Interviewer: Which surface of the target does the binder cover?

Designer: The target is an archaeal SCP2 domain-containing protein. The binder, an antibody Fv, covers a mostly helical face and an adjoining loop, where hydrophobic side chains lie among glutamines and lysines. Every binding effect and structure here is a computed estimate that experiments would have to confirm.

Interviewer: The target sequence is: MGSRDVLASIVEKVNSSGIGEKELSGFNKTFQFKVSDASPFYVKIENGKVSLNDGEAQSPSATISATDALLTDLFNGKVDAVAAFMQGKLRVSGDIFSAQKLTSIVGKYRK

The starting heavy and light chains, each numbered sequentially, are: VH: QVQLVQSGAEVKKPGSSVKVSCKASGGTLIYVLVHWVRQAPGQGLEWIGRIDLDFGETNYNQKFKGRATITADKSTSTAYMELSSLRSEDTAVYYCARFEYDFKTVSLYWGQGTLVTVSS VL: QIQLTQSPSSLSASVGDRVTITCSASSSVYSVYWYQQKPGKAPKAWIYYTNILASGVPSRFSGSGSGTDYTLTISSLQPEDFATYYCQQSYYLPYTFGGGTKVEIK

Structure prediction before any mutation:
């Protein structure tokens, strides 16, 4: 089970929560994942809803680059995202501050 | 420069709960994690858990899951740690540690500590 | 979870000596923090990310290491360096600390 499948489970929890819809209202961002050893995917947050899509987004707000194993560990809460970024294991381009908010959303809804 | 002020020392009976506060003043970085760490007399440091002040996300050392509850009030820059079902081995100095970052720099500040003594 | 073993647990050295403290992790942690703690006081951040000195830390302190093995070195021990030093890993959750190394001046 790869990073996409783990994230899909988290996305389902966000969308079903009701609280997530209110908390994400006004946070309209697209996050591209470029996975060095798996197919790319992106997350779109729009009008309080989150979608997980295969392939590449047209105009992502931020692009996150990592191995599939690292993303899996990050989404499962086994690895600290700030540490991975500062050590070059996780690369982020574009709107880095919005990418940090995504990390916190994943952490909140992972459980 | 950030200053952290913790609530005062407490003496508690076994089976009760304690809630320690940690209020910050100052600070220049955007993102904040508040960690709780304890140190039993004459012993080393033990991580209890942490909270993200912006989003309320918590993470606990499994040793304390079920007994420790970490909360925060971002509007007053105050974090709280409550430990329930206290035992004599919970006697320790409890520290808050405030980790501030903005993806380029980090700063870590420690509160003065709160002695919690559990005795009958 | 990651176990950190510090060595030695204590040492006694003279002013001017070169002091080296080690921190060994049970698996690769990529970096460690170091803290200084004096008796009766809270710990202070001392070294971030293996080798970046915290503000105000004298240049006689240095950190190095990678993978599972990390060191803190004091090039010329001073009387004010008398303290206990802790390493910490913060890459994997839960965060863990080493057991500490108490540095005493002869």
């Amino acid at each position: 089970m790869g990073s996409r499948d783990v994230l899909a489970s988290i996305v389902e929890k966000v969308n079903s929560s009701g609280i997530g819809e209110k908390e994400l209202s006004g946070f309209n961002k697209t996050f591209q994942f470029k996975v060095s050893d798996a197919s790319p995917f992106y997350v779109k947050i729009e009008n309080g809803k989150v979608s997980l899509n295969d392939g590449e987004a047209q105009s992502p707000s931020a692009t996150i680059s990592a191995t599939d194993a690292l993303l899996t560990d990050l989404f499962n809460g086994k690895v600290d995202a700030v540490a991975a970024f500062m050590q070059g294991k996780l690369r982020v381009s574009g709107d880095i501050f919005s990418a940090q908010k995504l990390t916190s959303i994943v952490g909140k809804y992972r459980k | 420069q950030v200053q952290l002020v913790q609530s005062g020392a407490e003496v508690k009976k076994p089976g009760s709960s304690v809630k320690v506060s940690c209020k910050a003043s100052g600070g220049t970085l955007i993102y904040v994690l508040v960690h709780w760490v304890r140190q039993a007399p004459g012993q080393g440091l033990e991580w209890i858990g942490r909270i993200d002040l912006d989003f309320g996300e918590t993470n606990y050392n499994q040793k304390f899951k079920g007994r420790a509850t970490i909360t925060a009030d971002k509007s007053t820059s105050t974090a709280y740690m409550e430990l329930s079902s206290l035992r004599s081995e919970d006697t320790a100095v409890y520290y808050c540690a405030r980790f501030e970052y903005d993806f380029k720099t980090v700063s870590l500040y420690w509160g003065q500590g709160t002695l919690v003594t559990v005795s009958s | 979870q990651i176990q950190l073993t510090q060595s030695p647990s204590s040492l006694s050295a003279s002013v001017g000596d070169r002091v080296t403290i080690t921190c060994s992790a049970s698996s690769s942690v990529y970096s460690v923090y170091w803290y200084q703690q004096k008796p009766g006081k809270a710990p202070k951040a001392w070294i971030y990310y293996t080798n970046i000195l915290a503000s105000g830390v004298p240049s006689r302190f240095s950190g190095s290491g990678s993978g599972t093995d990390y060191t803190l070195t004091i090039s010329s021990l001073q009387p004010e360096d008398f303290a206990t030093y802790y390493c910490q890993q913060s890459y994997y959750l839960p965060y863990t600390f080493g057991g500490g190394t108490k540095v005493e001046i002869k």

What does heavy Y31->S do in the first round?

Designer: It is predicted to be highly damaging relative to the start, our initial reference. Heavy Y31, in CDR-H1, rests against target F97 and Q100, and with serine no reliable binding arrangement emerges. Serine is probably too small and polar to cover that patch.

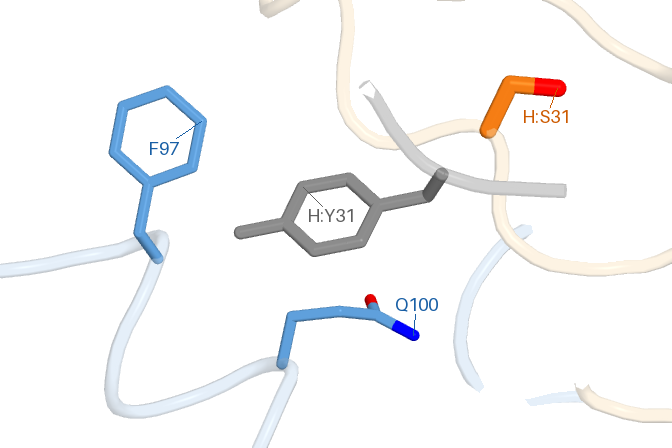
Heavy Y31->S is shown beside target F97 and Q100, with the old side chain gray, the new one orange and target residues blue. Throughout, dashed lines are the polar contacts of just the one model drawn; a bond that most other predictions lack is treated as absent in the text.

Interviewer: And light Y91->K?

Designer: That is computed to be strongly unfavorable. This CDR-L3 tyrosine lies across target V79, A83, A84 and Q87, while its backbone hydrogen-bonds to that of target D80. The lysine variant cannot be placed with confidence, suggesting that a flexible, charged chain poorly replaces a ring on this largely nonpolar surface.

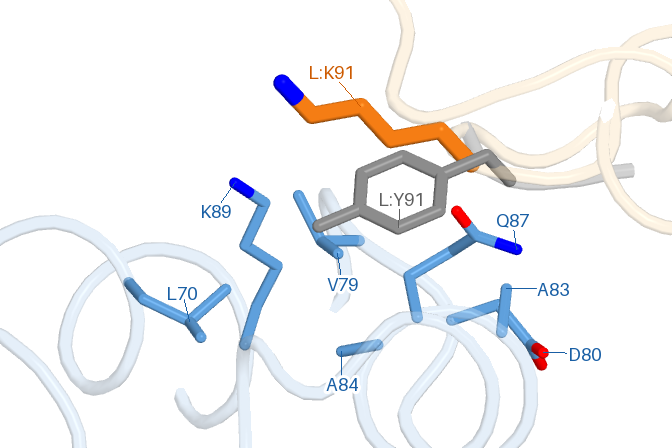
Light Y91->K is shown with target V79, D80, A83, A84 and Q87.

Interviewer: What about its neighbor, light Y92->P?

Designer: Proline is predicted to be severely damaging. The tyrosine contacts target V79, and after the substitution the complex is poorly defined. Proline removes the aromatic ring and constrains the backbone, which may disturb the flanking hydrogen bonds from light Y91 and L93 to the target.

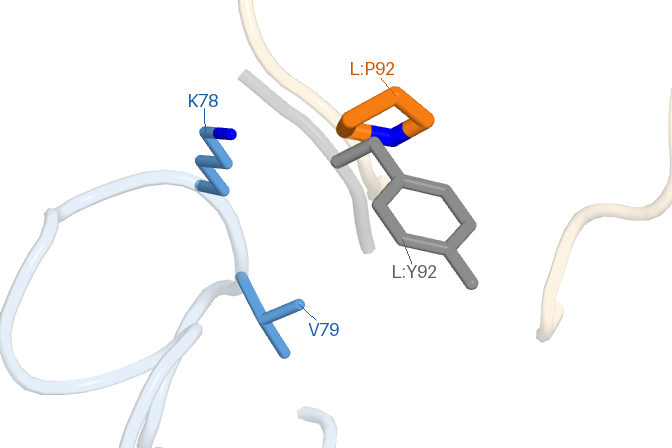
Light Y92->P is overlaid on the reference pose beside target K78 and V79.

Interviewer: How does light S31->A fare?

Designer: It is computed to be unfavorable, though less drastically. This CDR-L1 serine hydrogen-bonds to target Q87. Alanine lacks the hydroxyl, and losing that bond may be why the variant has no dependable placement.

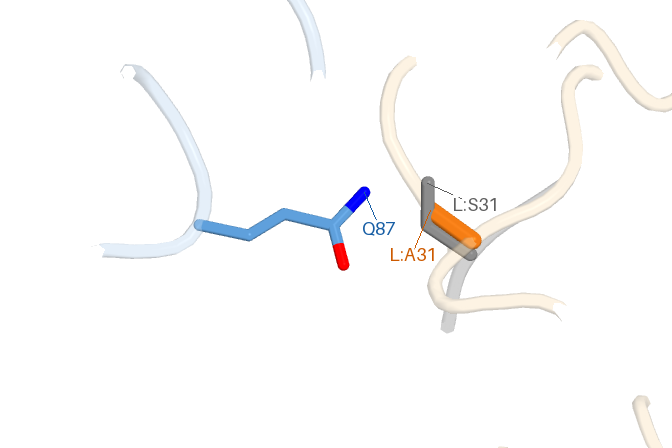
Light S31->A is overlaid on the reference pose beside target Q87.

Interviewer: What happens with the charge reversal heavy E57->K?

Designer: The reversal is predicted to be very damaging. The glutamate, in CDR-H2, only grazes target S104 and G107, yet lysine leaves the binding geometry uncertain. Such faint contacts don't explain the effect, but repulsion from nearby target K108 and R110 might.

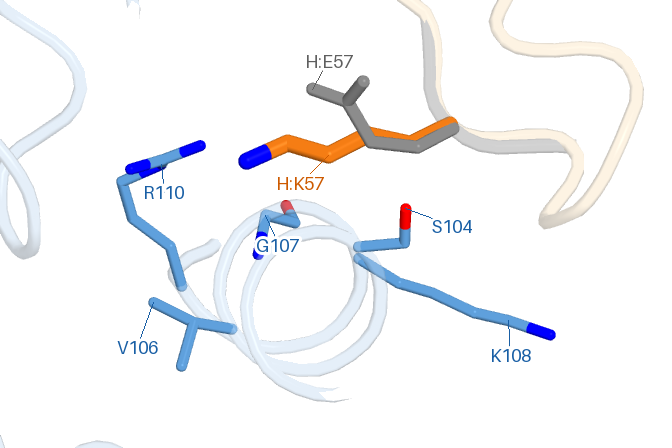
Heavy E57->K is overlaid on the reference pose near target S104, G107, K108 and R110.

Interviewer: And light Y91->R?

Designer: Like lysine, arginine is computed to be strongly unfavorable, with no convincing fit. Its flat guanidinium group apparently cannot replace the ring over target V79, A83 and A84, and it would bring positive charge near target K89. The start remains the reference.

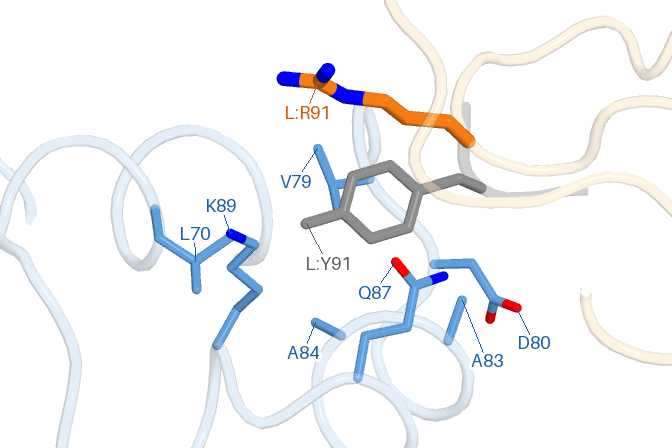
Light Y91->R is overlaid on the reference pose near target V79, A83, A84, Q87 and K89.

Interviewer: What does heavy L33->Y do?

Designer: This substitution is predicted to be highly advantageous. The CDR-H1 leucine has no consistent contact with the target, whereas tyrosine reaches target V82. The longer aromatic side chain plausibly fills a gap beside that hydrophobic residue. Although light Y91 loses its contact with target Q87, this variant becomes the reference.

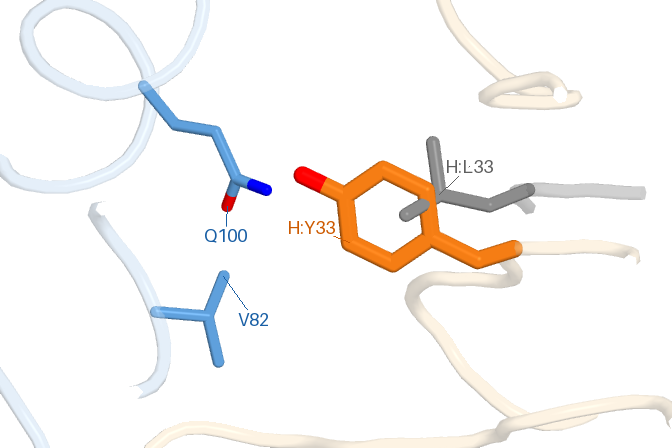
Heavy L33->Y is shown with target V82 and Q100.

Interviewer: On that background, how about heavy Y31->I?

Designer: Isoleucine is computed to be favorable and is carried forward. In the reference, the tyrosine now touches only target F97, while isoleucine meets both F97 and Q100. Elsewhere, heavy Y33 takes over from heavy Y101 in hydrogen-bonding to target Q100, heavy D52 gains a hydrogen bond to target S104, and heavy F99 settles against target V82. Together with the serine result, this suggests that the position needs hydrophobic bulk, and that a compact form lets its neighbors fit better.

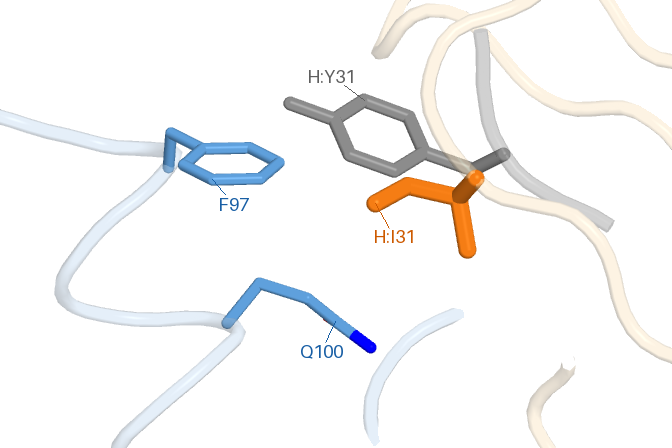
Heavy Y31->I is shown with target F97 and Q100.

Interviewer: And heavy E57->G?

Designer: It is predicted to be advantageous, so glycine joins the reference. By this round the glutamate presses against target S104 and G107, whereas glycine just brushes G107 and K108. Heavy D54 gains a salt bridge to target K101, heavy D52 adds packing against target S104, and heavy I31 reaches target V82. In exchange, heavy I31 and F55 lose target F97, and heavy Y33 loses its hydrogen bond to target Q100. Removing the side chain may give the loop room and flexibility to resettle, which lysine would not offer.

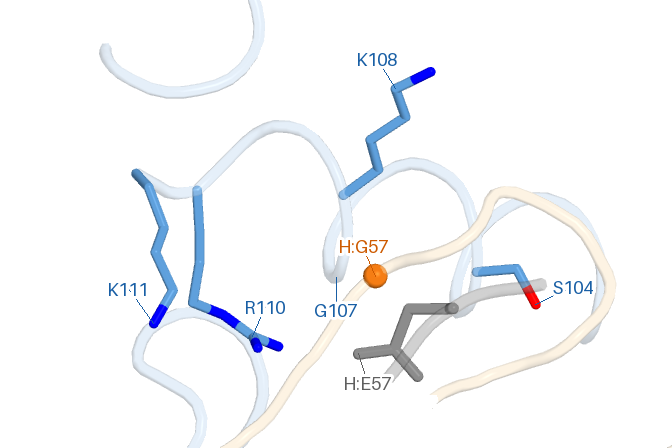
Heavy E57->G is shown with target S104, G107, K108 and R110.

Interviewer: How does light Y92->F compare with that reference?

Designer: Phenylalanine is computed to be unfavorable. Both rings lie against target V79, so the contacts don't account for the difference. The hydroxyl seems to contribute something, and tyrosine stays.

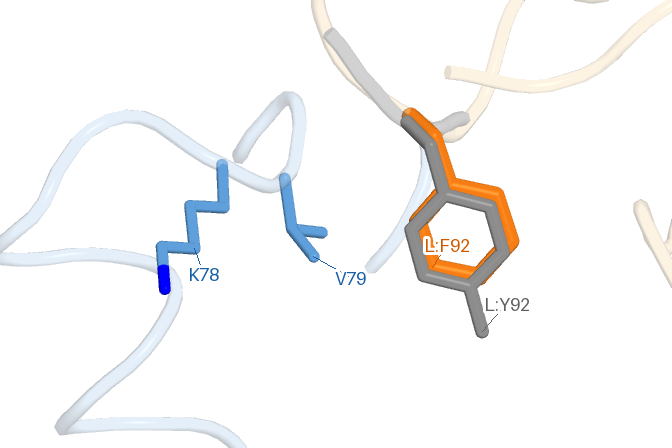
Light Y92->F is shown with target K78 and V79.

Interviewer: What about light Y91->D?

Designer: That is predicted to be severely damaging. The tyrosine now spans target V79, A83, A84, Q87 and K89, and aspartate yields no trustworthy complex. Since both positive and negative replacements fare badly, the likely common cause is trading a broad ring for a charge on a nonpolar patch.

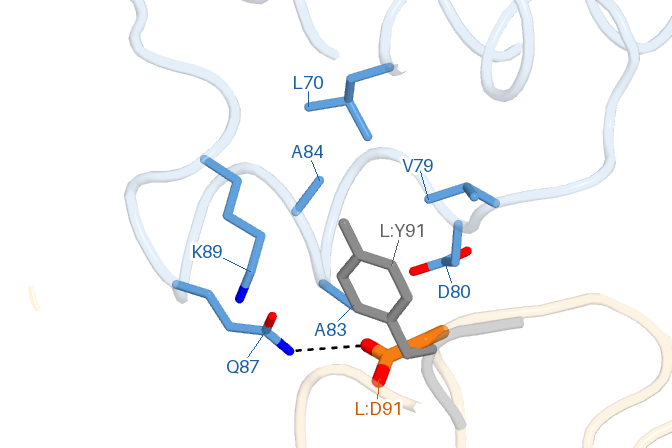
Light Y91->D is shown with target V79, D80, A83, A84, Q87 and K89.

Interviewer: And heavy Y101->F, in CDR-H3?

Designer: It is predicted to be tolerated, with essentially no change. Tyrosine contacts target V82 and M86. Phenylalanine keeps both and adds target F85, while heavy I30 loses target F97. The hydroxyl looks dispensable in this background, but with no net gain the reference keeps tyrosine.

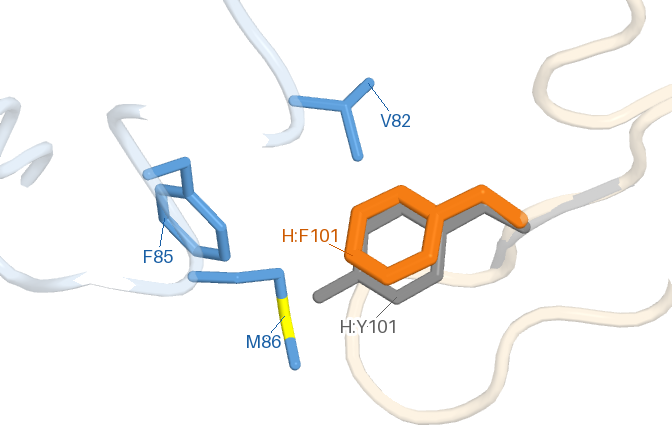
Heavy Y101->F is shown with target V82, F85 and M86.

Interviewer: What does heavy F55->Y do?

Designer: The effect is computed to be about neutral. Either ring at this CDR-H2 position nestles among target E23, L24, K101, S104, I105 and K108. The variant adds a backbone hydrogen bond with target S104, while heavy Y33 gains contact with target V82 and heavy Y101 with target F85. These extras bring no clear benefit, perhaps because the ring already does most of the work. The reference is unchanged.

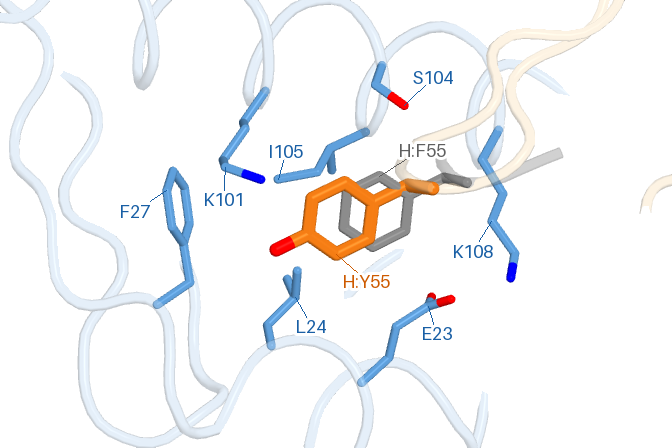
Heavy F55->Y is shown with target E23, L24, K101, S104, I105 and K108.

Interviewer: How does heavy Y101->I fare?

Designer: Here isoleucine is computed to be strongly unfavorable. It keeps target V82 but no longer reaches target M86. Heavy I31 also loses target V82, and heavy D54 loses target S104. Because phenylalanine is tolerated, the position seems to need the reach and flat shape of a ring, beyond simple hydrophobicity.

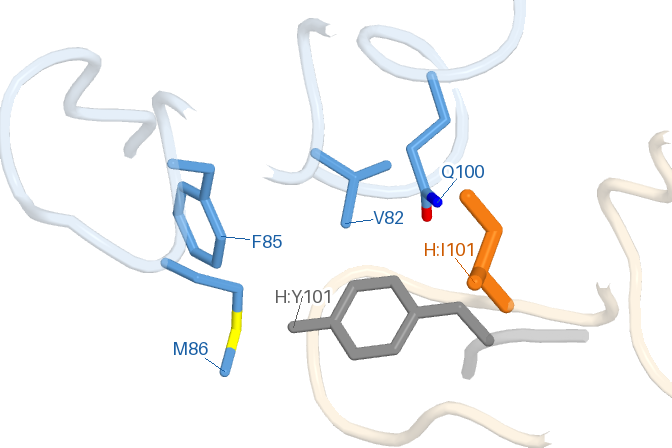
Heavy Y101->I is shown with target V82, F85, M86 and Q100.

Interviewer: What happens with light Y92->D?

Designer: Aspartate is predicted to be very damaging. Where tyrosine covers target V79, this variant finds no well-defined fit. A short, charged side chain is probably a poor partner for valine, even with target K78 nearby.

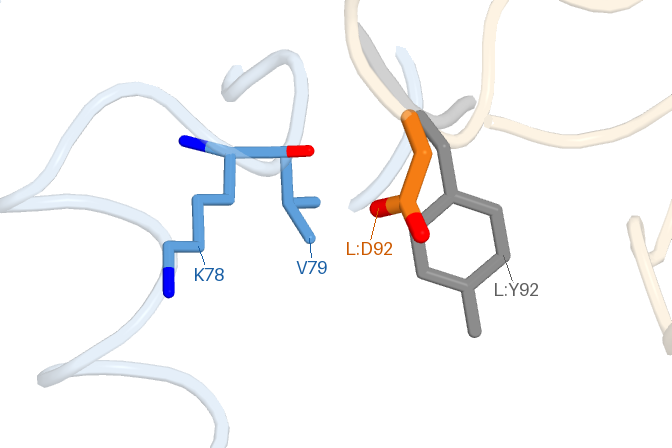
Light Y92->D is overlaid on the reference pose beside target K78 and V79.

Interviewer: And light Y92->T?

Designer: It too is computed to be strongly unfavorable, and its placement is unresolved. Threonine is uncharged but presumably too short to cover target V79 as tyrosine does. Of the replacements here, phenylalanine costs least, which points to the ring as the main requirement.

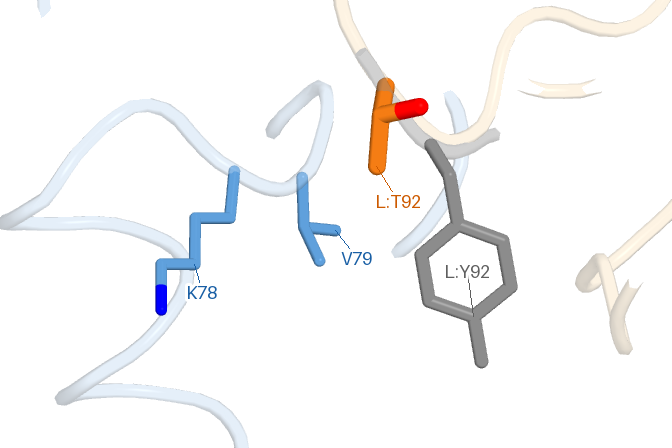
Light Y92->T is shown with target K78 and V79.

Interviewer: Which design ranks highest overall?

Designer: The one carrying heavy Y31->I + L33->Y + E57->G, with the light chain unchanged. The combination is predicted to be highly advantageous over the start, and its interface is modelled with confidence.

Its sequences are: VH: QVQLVQSGAEVKKPGSSVKVSCKASGGTLIIVYVHWVRQAPGQGLEWIGRIDLDFGGTNYNQKFKGRATITADKSTSTAYMELSSLRSEDTAVYYCARFEYDFKTVSLYWGQGTLVTVSS VL: QIQLTQSPSSLSASVGDRVTITCSASSSVYSVYWYQQKPGKAPKAWIYYTNILASGVPSRFSGSGSGTDYTLTISSLQPEDFATYYCQQSYYLPYTFGGGTKVEIK

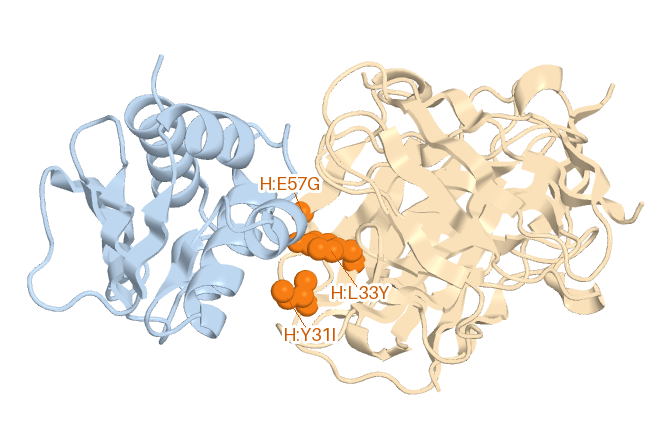
The whole final complex is shown with the target pale blue, the binder pale orange and the side chains that differ from the start as orange spheres.

Interviewer: So what does this target want from a binder?

Designer: The predictions favor aromatic cover along the target stretch from V79 to M86: tyrosine at light 91 and 92, and tyrosine or phenylalanine at heavy 101. Tyrosine is also favored over leucine at heavy 33, although its contact with target V82 does not persist in every model. Along the target helix bearing Q100 and S104, they favor a compact hydrophobe at heavy 31, either aromatic ring at heavy 55, and glycine at heavy 57.

Polar contacts surround this packing in the final model. Light Y91 and L93 make backbone hydrogen bonds to target D80 and K78, while heavy R50 and D54 form salt bridges with target D80 and K101, though no round tests those bridges directly.

The predictions argue against charge at light 91, any loss of the ring at light 92 or heavy 101, serine at heavy 31 and lysine at heavy 57. Removing the hydroxyl from light S31 or Y92 carries a smaller but clear predicted cost, so both are best kept.